# Designing a minibinder against a Methylobacterium PIN-domain protein

The target is a predicted nucleic acid-binding protein from Methylobacterium that contains a PIN domain.

Target sequence: MLDSVADFSDRSQLPLLLDTNVYILDASGKLPESVATFVDRSRLFHCTICLSEIATGIANAASARGWSAIRNHYAAVFAAIPANRLLVPDAEVWVDAGLIAGTLARVQDFQRAQLKECLNDALIFLTAARAGIPVLTADRGDYDLIHQLAPEGRFISFDL

Starting binder sequence: KEEEEEEFEEKIEAFEKQLDEIFKEMKEDLGDDDDDDDAEEKVQELYKFLEILTKLLVGDSLVD

This is the structural model for those sequences.
């Protein structure tokens, strides 16, 4: 039950795309309260790169028992996401993200794992940028670097 | 608008019931052996994670 008049009024909600770490922090109860409130008031969009990373974590954490049911549950949740809230990197974003990640790996001397993480971050960032939506993330340093190479995008960071 | 809100609420309820059934089945499969406390804790953490994630991904659609 909603006690506040503003809970579902005509109040404008800002669009927001969550980086993977924000989904994990929120679901683990570790998101700072002020950030959680901001997320709750935002109009959320979901990048398929983030959903893939979450799926990887779920599949890796599942025991052999129950894995099929958990997999089916996640697939059903994914299918239930409204299409207008689901963002998919297009072909140009894939190429541009690869160029960004490769450039940063060379300049920053990334190891292989860091390169893969950077590619995913660039895909998320550019996908959000094409939609005009800022990315919320706990990883300020990573997105600062990507933003320097793709200044048309925006991100919002927070400290744990 | 009201019809869309009712439809989303029914979807959330169905997902919550599905998660409850999964969780019960996983707990029934846990034995009394030496790692049961750690295994049960991991099952609880996964259940809670999936529950919150479901609401985050689907529940937000209640707001137009």
């Amino acid at each position: 039950m909603l006690d506040s008049v503003a809970d579902f009024s005509d109040r404008s909600q800002l669009p927001l795309l969550l980086d993977t770490n924000v989904y994990i922090l929120d679901a683990s109860g570790k998101l700072p309260e002020s950030v959680a409130t901001f997320v709750d008031r935002s109009r959320l969009f979901h990048c398929t790169i983030c959903l893939s990373e979450i799926a990887t974590g779920i599949a890796n954490a599942a025991s052999a028992r129950g894995w099929s049911a958990i997999r089916n549950h996640y697939a059903a949740v994914f299918a239930a996401i409204p299409a207008n809230r689901l963002l998919v990197p297009d072909a140009e974003v894939w190429v541009d993200a690869g160029l960004i990640a490769g450039t940063l790996a060379r300049v920053q001397d990334f190891q292989r794992a860091q390169l893969k993480e950077c590619l995913n971050d660039a895909l998320i960032f550019l996908t959000a940028a094409r939609a005009g939506i800022p990315v919320l993330t706990a990883d300020r340093g990573d997105y600062d670097l990507i933003h320097q190479l793709a200044p048309e995008g925006r991100f919002i960071s927070f400290d744990l | 608008k009201e019809e869309e809100e009712e439809e989303f609420e029914e979807k959330i309820e169905a997902f919550e019931k599905q998660l409850d059934e999964i969780f019960k089945e996983m707990k029934e499969d846990l034995g009394d052996d030496d790692d049961d406390d750690d295994a049960e804790e991991k099952v609880q953490e996964l259940y809670k994670f999936l529950e919150i994630l479901t609401k985050l991904l689907v529940g937000d659609s209640l707001v137009d």

Every structure and binding outcome described here is computed, not measured.

## The binder's two helices

Round 1. Do the binder mutations F15→Q, I22→E, K48→H and D60→Y improve on the starting design?

Result: No, predicted binding is worse. The variant has no reliable pose, so only the old contacts offer clues. In helix 1, binder F15 covers target H73, A76, V77 and A80, and I22 rests on target A69; polar replacements probably suit these largely nonpolar surfaces poorly. In the binder's tail, tyrosine cannot reproduce the salt bridge from D60 to target R85. The starting design remains the current lead.

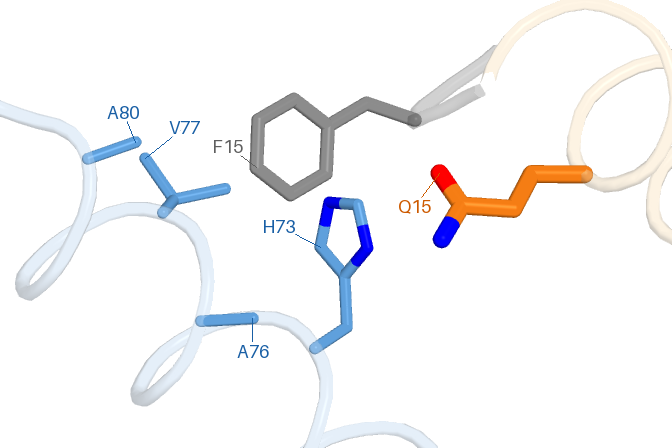
F15→Q, laid onto the earlier design's pose near target H73, A76, V77 and A80, with the old side chain gray, the new one orange and target residues blue. The close-ups each come from a single predicted structure, whose polar contacts are dashed; the text counts only contacts that most of the models share.

Round 2. Suppose we introduce Q18→L, I22→D and F49→W. What happens to binding?

Result: Predicted binding decreases, and the variant cannot be placed with confidence. Leucine cannot make the hydrogen bond from binder Q18 to target H73, and aspartate puts a charge beside target A69. In helix 2, tryptophan may be too bulky where binder F49 meets target A27 and I58.

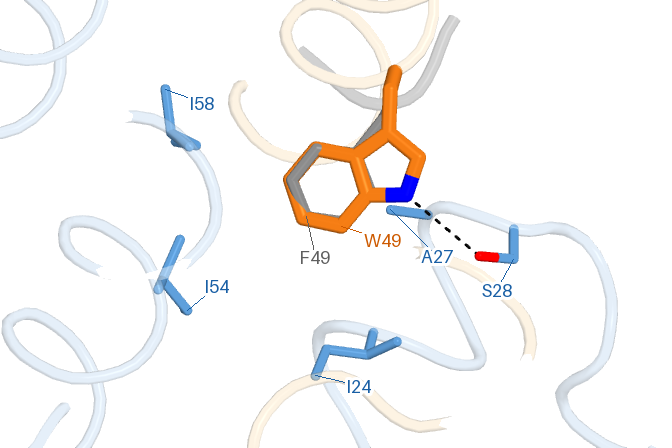
F49→W beside target I24, A27, S28, I54 and I58.

Round 3. Are E51→K, I52→V, L56→T and G59→K likely to harm binding?

Result: No, they are predicted to be beneficial, and this variant becomes the current lead. Binder G59 has no lasting contact, whereas K59 lies against target L44 and hydrogen-bonds to the backbone of target D40, plausibly anchoring the tail. Binder T56 keeps the contact with target Y23 and adds a hydrogen bond to D26. Binder V52 touches target D26 as well as A27, while position 51 stays clear of the target. No single mutation can take the credit.

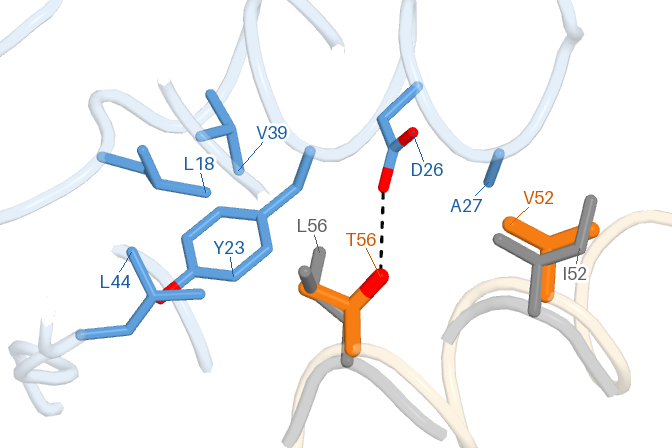
L56→T and I52→V near target Y23, D26, A27, V39 and L44.

Round 4. What is the effect of I22→S, F49→L and L50→I?

Result: Negative, and strongly so in the prediction, with no trustworthy pose. In the current lead, binder I22 sits on target A69, F49 on target I24 and A27, and L50 on target I58 and I70. Two of these side chains shrink and the third branches closer to the backbone, which could leave gaps in the hydrophobic packing.

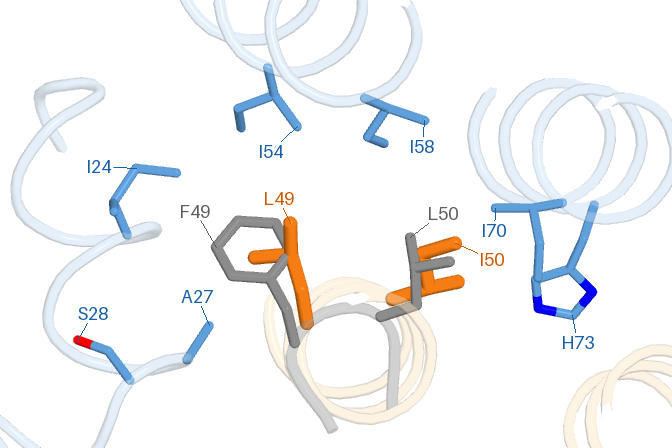
F49→L and L50→I among target I24, A27, I54, I58 and I70.

Round 5. Does a variant with Q18→R, L19→H and L30→M outperform the current lead?

Result: No, it is predicted to underperform badly, and its placement is uncertain. Binder Q18 and L19 both press on target H73, with Q18 also hydrogen-bonding to it. A long, charged arginine and a polar ring may spoil that fit. Binder L30 only grazes target R65, so its contacts say little.

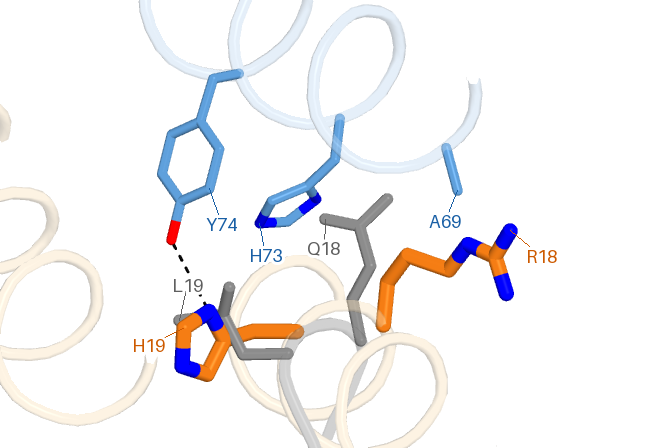
Q18→R and L19→H near target A69, H73 and Y74.

## Helix 2 and the binder's loops

Round 6. Do D34→G, L46→F and S61→W make the binder hold the target better?

Result: Yes, predicted binding goes up, and all three mutations join the current lead. Binder L46 only brushes target A61, A62 and I70, but F46 settles against them. In the tail, binder S61 touches target P82, while W61 spreads across A80, I81 and P82. Both rings probably help by covering nonpolar surface that the smaller residues leave open, though neither is tested alone. Binder position 34 makes no steady contact before or after.

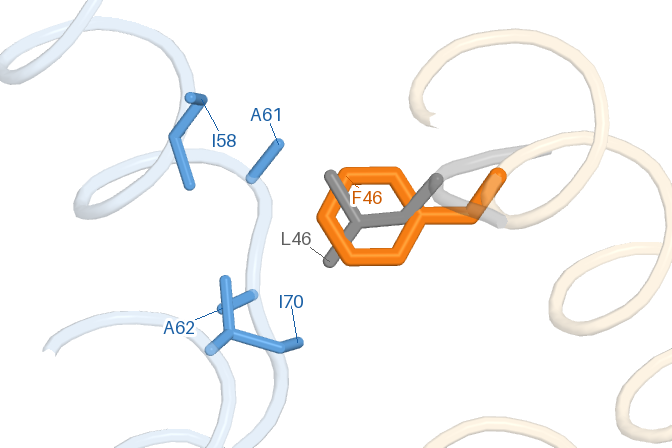
L46→F beside target I58, A61, A62 and I70.

Round 7. If we introduce L53→Y, D60→P and L62→D, what happens to binding?

Result: Binding is expected to decrease. Binder Y53 keeps the leucine's contacts with target Y23, I54, I58 and Y74 and even hydrogen-bonds to Y74. However, binder P60 loses the backbone hydrogen bond that D60 makes with target R85, and D62 only skims target R43 and R85. Binder L50 also loses contact with target I70 and its bond to Y74. A new hydrogen bond does not guarantee a better interface overall.

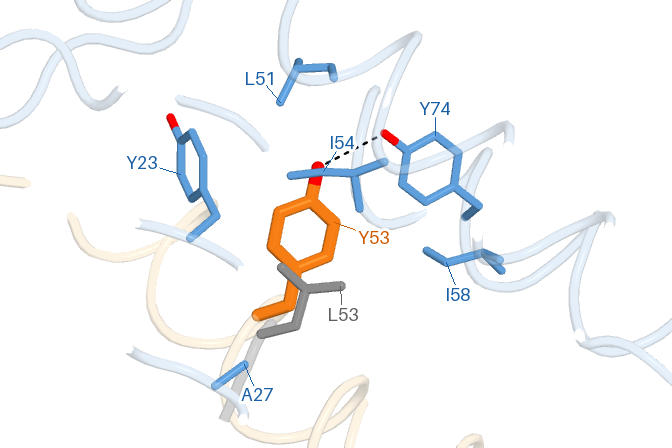
L53→Y among target Y23, L51, I54, I58 and Y74.

Round 8. Are D29→I, D33→A and D64→N likely to be harmful?

Result: Yes, they are predicted to be very harmful, and no dependable pose emerges. Binder D29 lies against target R65, D64 hovers near target R43, N84 and R85, and D33 has no stable contact. Direct contacts hardly account for so large a loss. Removing three negative charges may weaken attraction to the target's arginines.

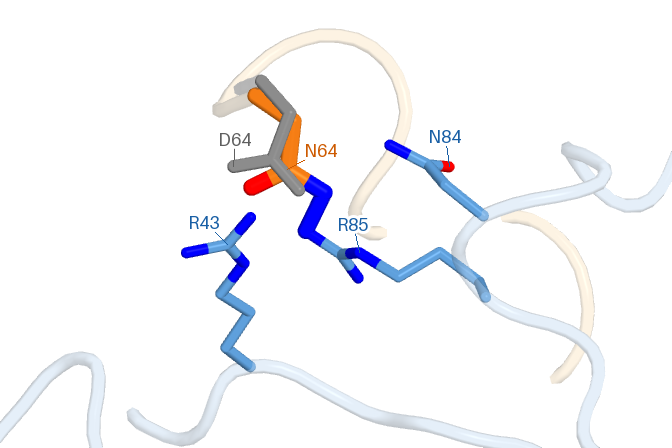
D64→N near target R43, N84 and R85.

## The face over target Y23 and Y74

Round 9. What effect do D33→S, L53→I and T54→I have on binding?

Result: The predicted effect is strongly negative, with the pose unresolved. Binder L53 nestles among target Y23, I54, I58 and Y74, where isoleucine's different branching may fit badly. Binder T54 hydrogen-bonds to target H73 and Y74, and isoleucine has no hydroxyl to offer. Binder D33 has no steady contact to lose.

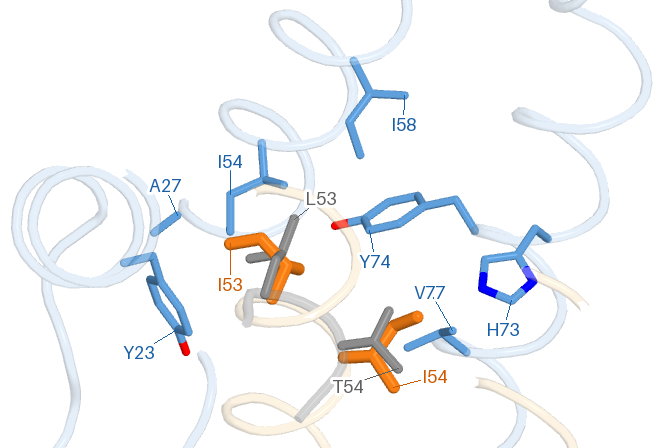
L53→I and T54→I near target Y23, I54, I58, H73 and Y74.

Round 10. Does the variant carrying Q18→L, D29→M and L57→T outperform the current lead?

Result: No, it falls far short in the prediction and finds no convincing pose. Binder L57 fills a hydrophobic site formed by target Y74, V77 and F78, for which threonine is probably too short and polar. The other mutations remove the hydrogen-bonding group facing target H73 and a negative charge beside target R65.

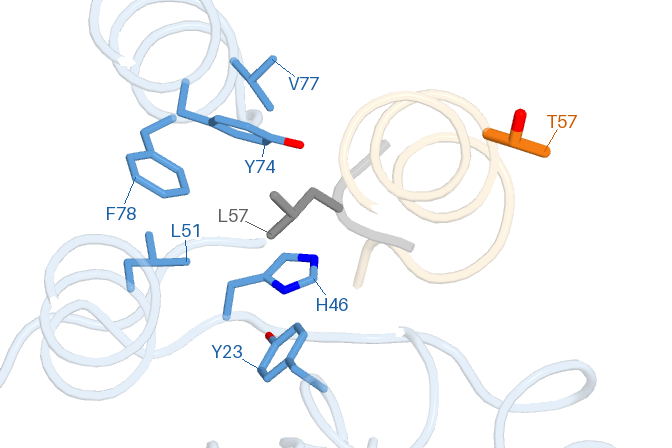
L57→T, laid onto the earlier design's pose, near target Y23, Y74, V77 and F78.

Round 11. Do F49→Y, T54→I, T56→I and D64→N improve binding?

Result: No, modelled binding is far worse, and the binder's position is left in doubt. The isoleucines remove the hydroxyls of binder T54, which bonds to target H73 and Y74, and T56, which bonds to target D26. Tyrosine adds a hydroxyl to the ring resting on nonpolar target I24 and A27, and the tail loses a charge. Any of these could contribute.

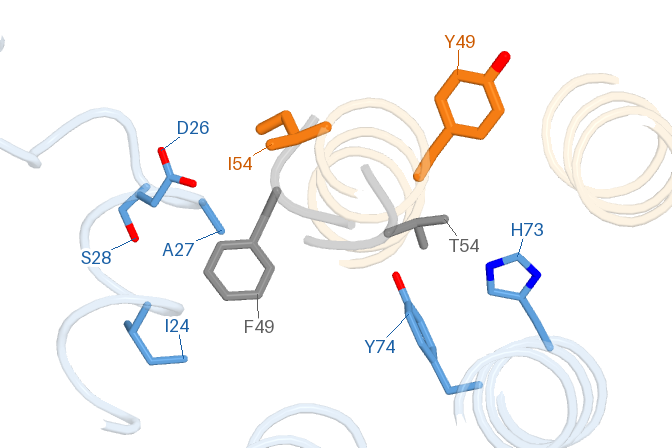
T54→I and F49→Y, laid onto the earlier design's pose, near target I24, A27, H73 and Y74.

Round 12. Suppose we introduce F8→M, M26→V and T56→L. How does binding respond?

Result: Predicted binding increases, and this variant takes over as the current lead. Binder V26 sits against target R65, which M26 only grazes, and binder Y47 gains contact with target I70. Binder L56 trades the threonine's hydrogen bond to target D26 for packing against it, still touching Y23. M8 gives up the contact of F8 with target P82. These shifts do not clearly explain the gain. Since position 56 changes in opposite directions here and in round 3, its hydrogen bond appears dispensable.

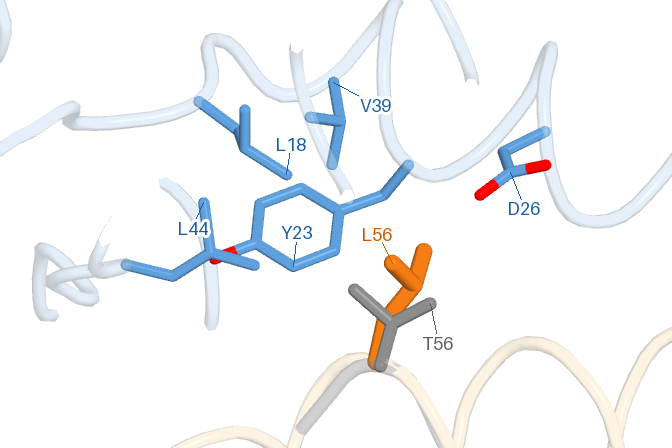
T56→L near target Y23, D26, V39 and L44.

Round 13. Are F49→Y, V52→T and V63→D likely to hurt binding?

Result: Yes, they are expected to hurt it greatly. Binder Y49 keeps target A27 but loses I24, while T52 retains the valine's contacts with target D26 and A27. Binder D63 loses the backbone hydrogen bond between V63 and target R85, and binder L53 slips off target Y74. Adding polarity at three nonpolar positions seems to loosen the fit, and an extra negative charge near arginines does not rescue it.

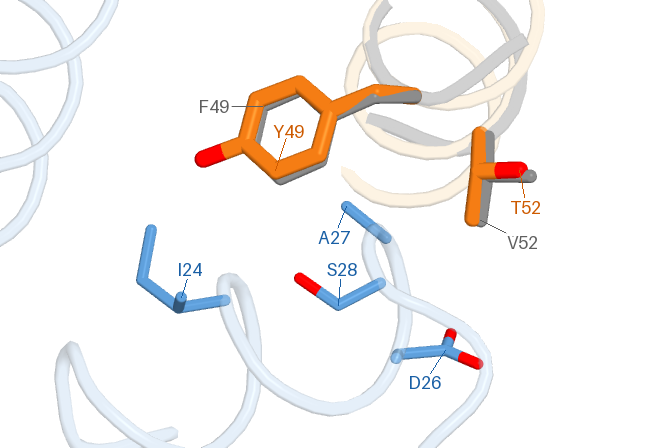
F49→Y and V52→T beside target I24, D26, A27 and S28.

## The aromatic side chains and the interface edges

Round 14. What is the effect of F15→V, F46→H, F49→H and L56→A?

Result: Negative, by a wide predicted margin, and no pose is reliable. Binder F15 covers the patch around target V77, F46 covers target A61 and A62, F49 covers target I24 and A27, and L56 leans on target Y23 and D26. Valine and alanine are smaller than the residues they replace and histidine is more polar, so much hydrophobic burial is probably lost.

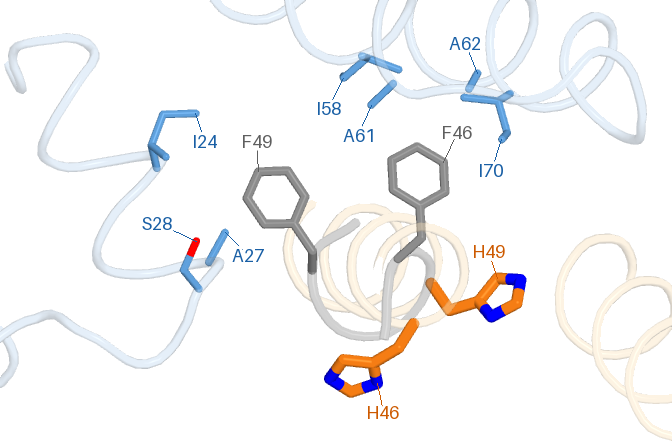
F46→H and F49→H, laid onto the earlier design's pose, near target I24, A27, A61 and A62.

Round 15. Does a variant with L19→V, F46→Y and L56→I beat the current lead?

Result: No, it is predicted to do much worse, and it cannot be positioned confidently. Binder L19 packs against target H73, and L56 against target Y23 and D26. Valine and isoleucine may change that fit, and they favor helices less than leucine does. Tyrosine brings a hydroxyl toward nonpolar target A61 and A62. Even conservative mutations can be costly together.

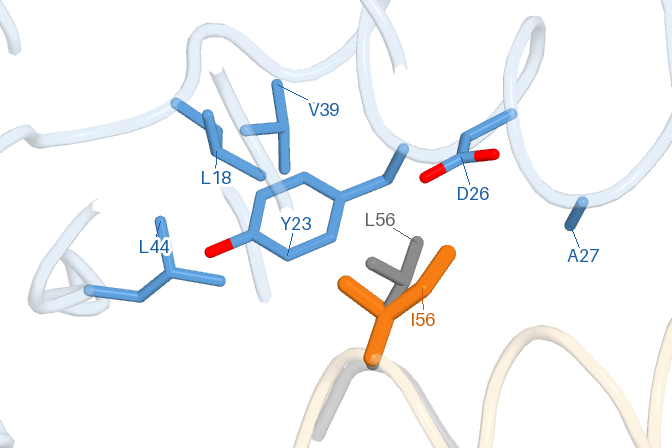
L56→I near target Y23, D26, A27, V39 and L44.

Round 16. Do V26→I, D60→P and D64→N give better binding?

Result: No, computed binding is far worse. Binder D60 hydrogen-bonds to the backbone of target L44 and makes a backbone bond with target R85. P60 loses both, consistent with proline lacking a polar side chain and a backbone NH. Binder I26 touches target G66 instead of R65, N64 has no lasting contact, and L50 loses its hold on target Y74.

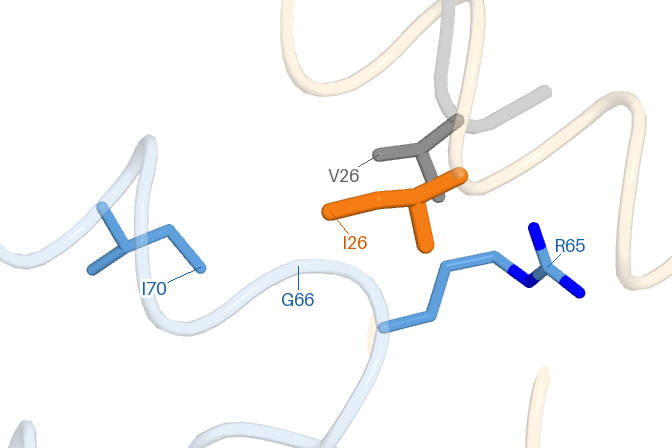
V26→I near target R65, G66 and I70.

Round 17. If we introduce F15→S, F46→W and F49→M, what happens to binding?

Result: Predicted binding decreases. The pose shifts, and binder S15 hydrogen-bonds to target H73 but leaves A76, V77 and A80. Binder W46 trades target A62 for I70, while M49 extends to target Y23, I54 and I58. Meanwhile, binder Q18 loses its bond to target H73, and D33 loses a salt bridge that it makes with target R65 in the current lead. The new contacts apparently do not repay these losses.

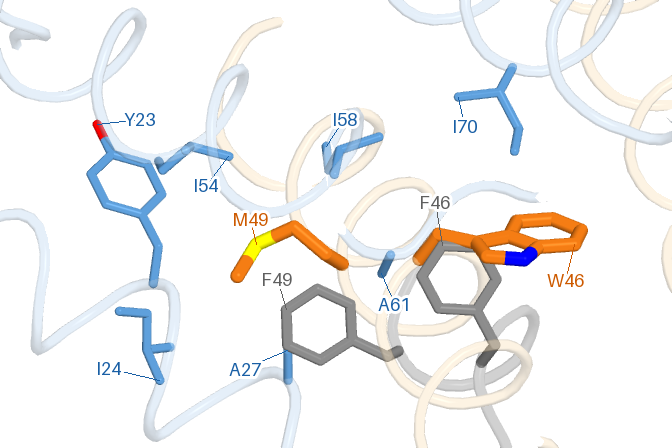
F49→M and F46→W among target Y23, I24, A27, I58, A61 and I70.

Round 18. Are F49→N, L53→W and W61→I likely to be harmful?

Result: Yes, severely so in the prediction, with no credible pose. Asparagine is a small, polar substitute for binder F49 on target I24 and A27. Tryptophan may overfill the site of binder L53 among target Y23, I54, I58 and Y74, and isoleucine probably covers less of target A80, I81 and P82 than W61 does.

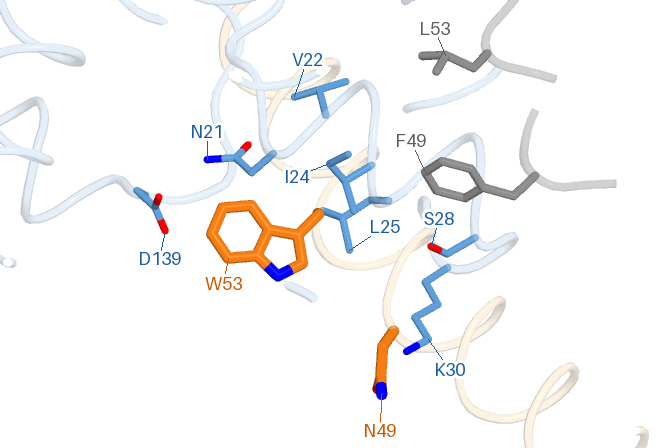
L53→W and F49→N, laid onto the earlier design's pose, with target N21, V22, I24, L25 and S28.

## What the target wants from a binder

The best design comes from round 12. It is predicted to bind far better than the start, with a confidently modelled interface. It carries F8→M, M26→V, D34→G, L46→F, E51→K, I52→V, G59→K and S61→W, with position 56 back to leucine.

Final binder sequence: KEEEEEEMEEKIEAFEKQLDEIFKEVKEDLGDDGDDDDAEEKVQEFYKFLKVLTKLLVKDWLVD

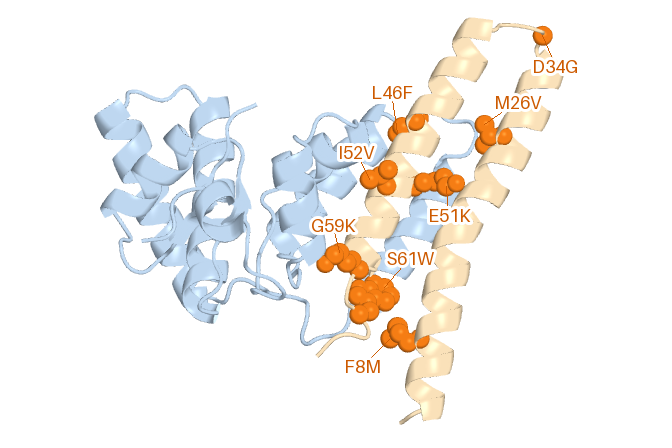
The whole final complex, with the target pale blue, the binder pale orange and side chains that differ from the start as orange spheres.

Because mutations always come in groups, preferences at single positions are inferences. The predictions favor a hydrophobic helix 2, with binder L50, L53 and L57 gathered around target Y74, and V52 and L56 beside target D26. They favor aromatic cover for the flanking nonpolar patches: binder F15 on target V77, F46 on target A61 and A62, F49 on target I24 and A27, and W61 on target A80 through P82. Binder L19 and I22 add nonpolar packing on target H73 and A69.

Polar groups are favored where they have partners: binder Q18 and T54 at target H73, D29 and D33 near target R65, and K59 and D60 against the target backbone from D40 to L44.

The predictions argue against replacing binder F49, putting polar residues at 22, placing proline at 60, swapping the interface leucines for isoleucine or valine, and stripping the acidic residues near the target's arginines.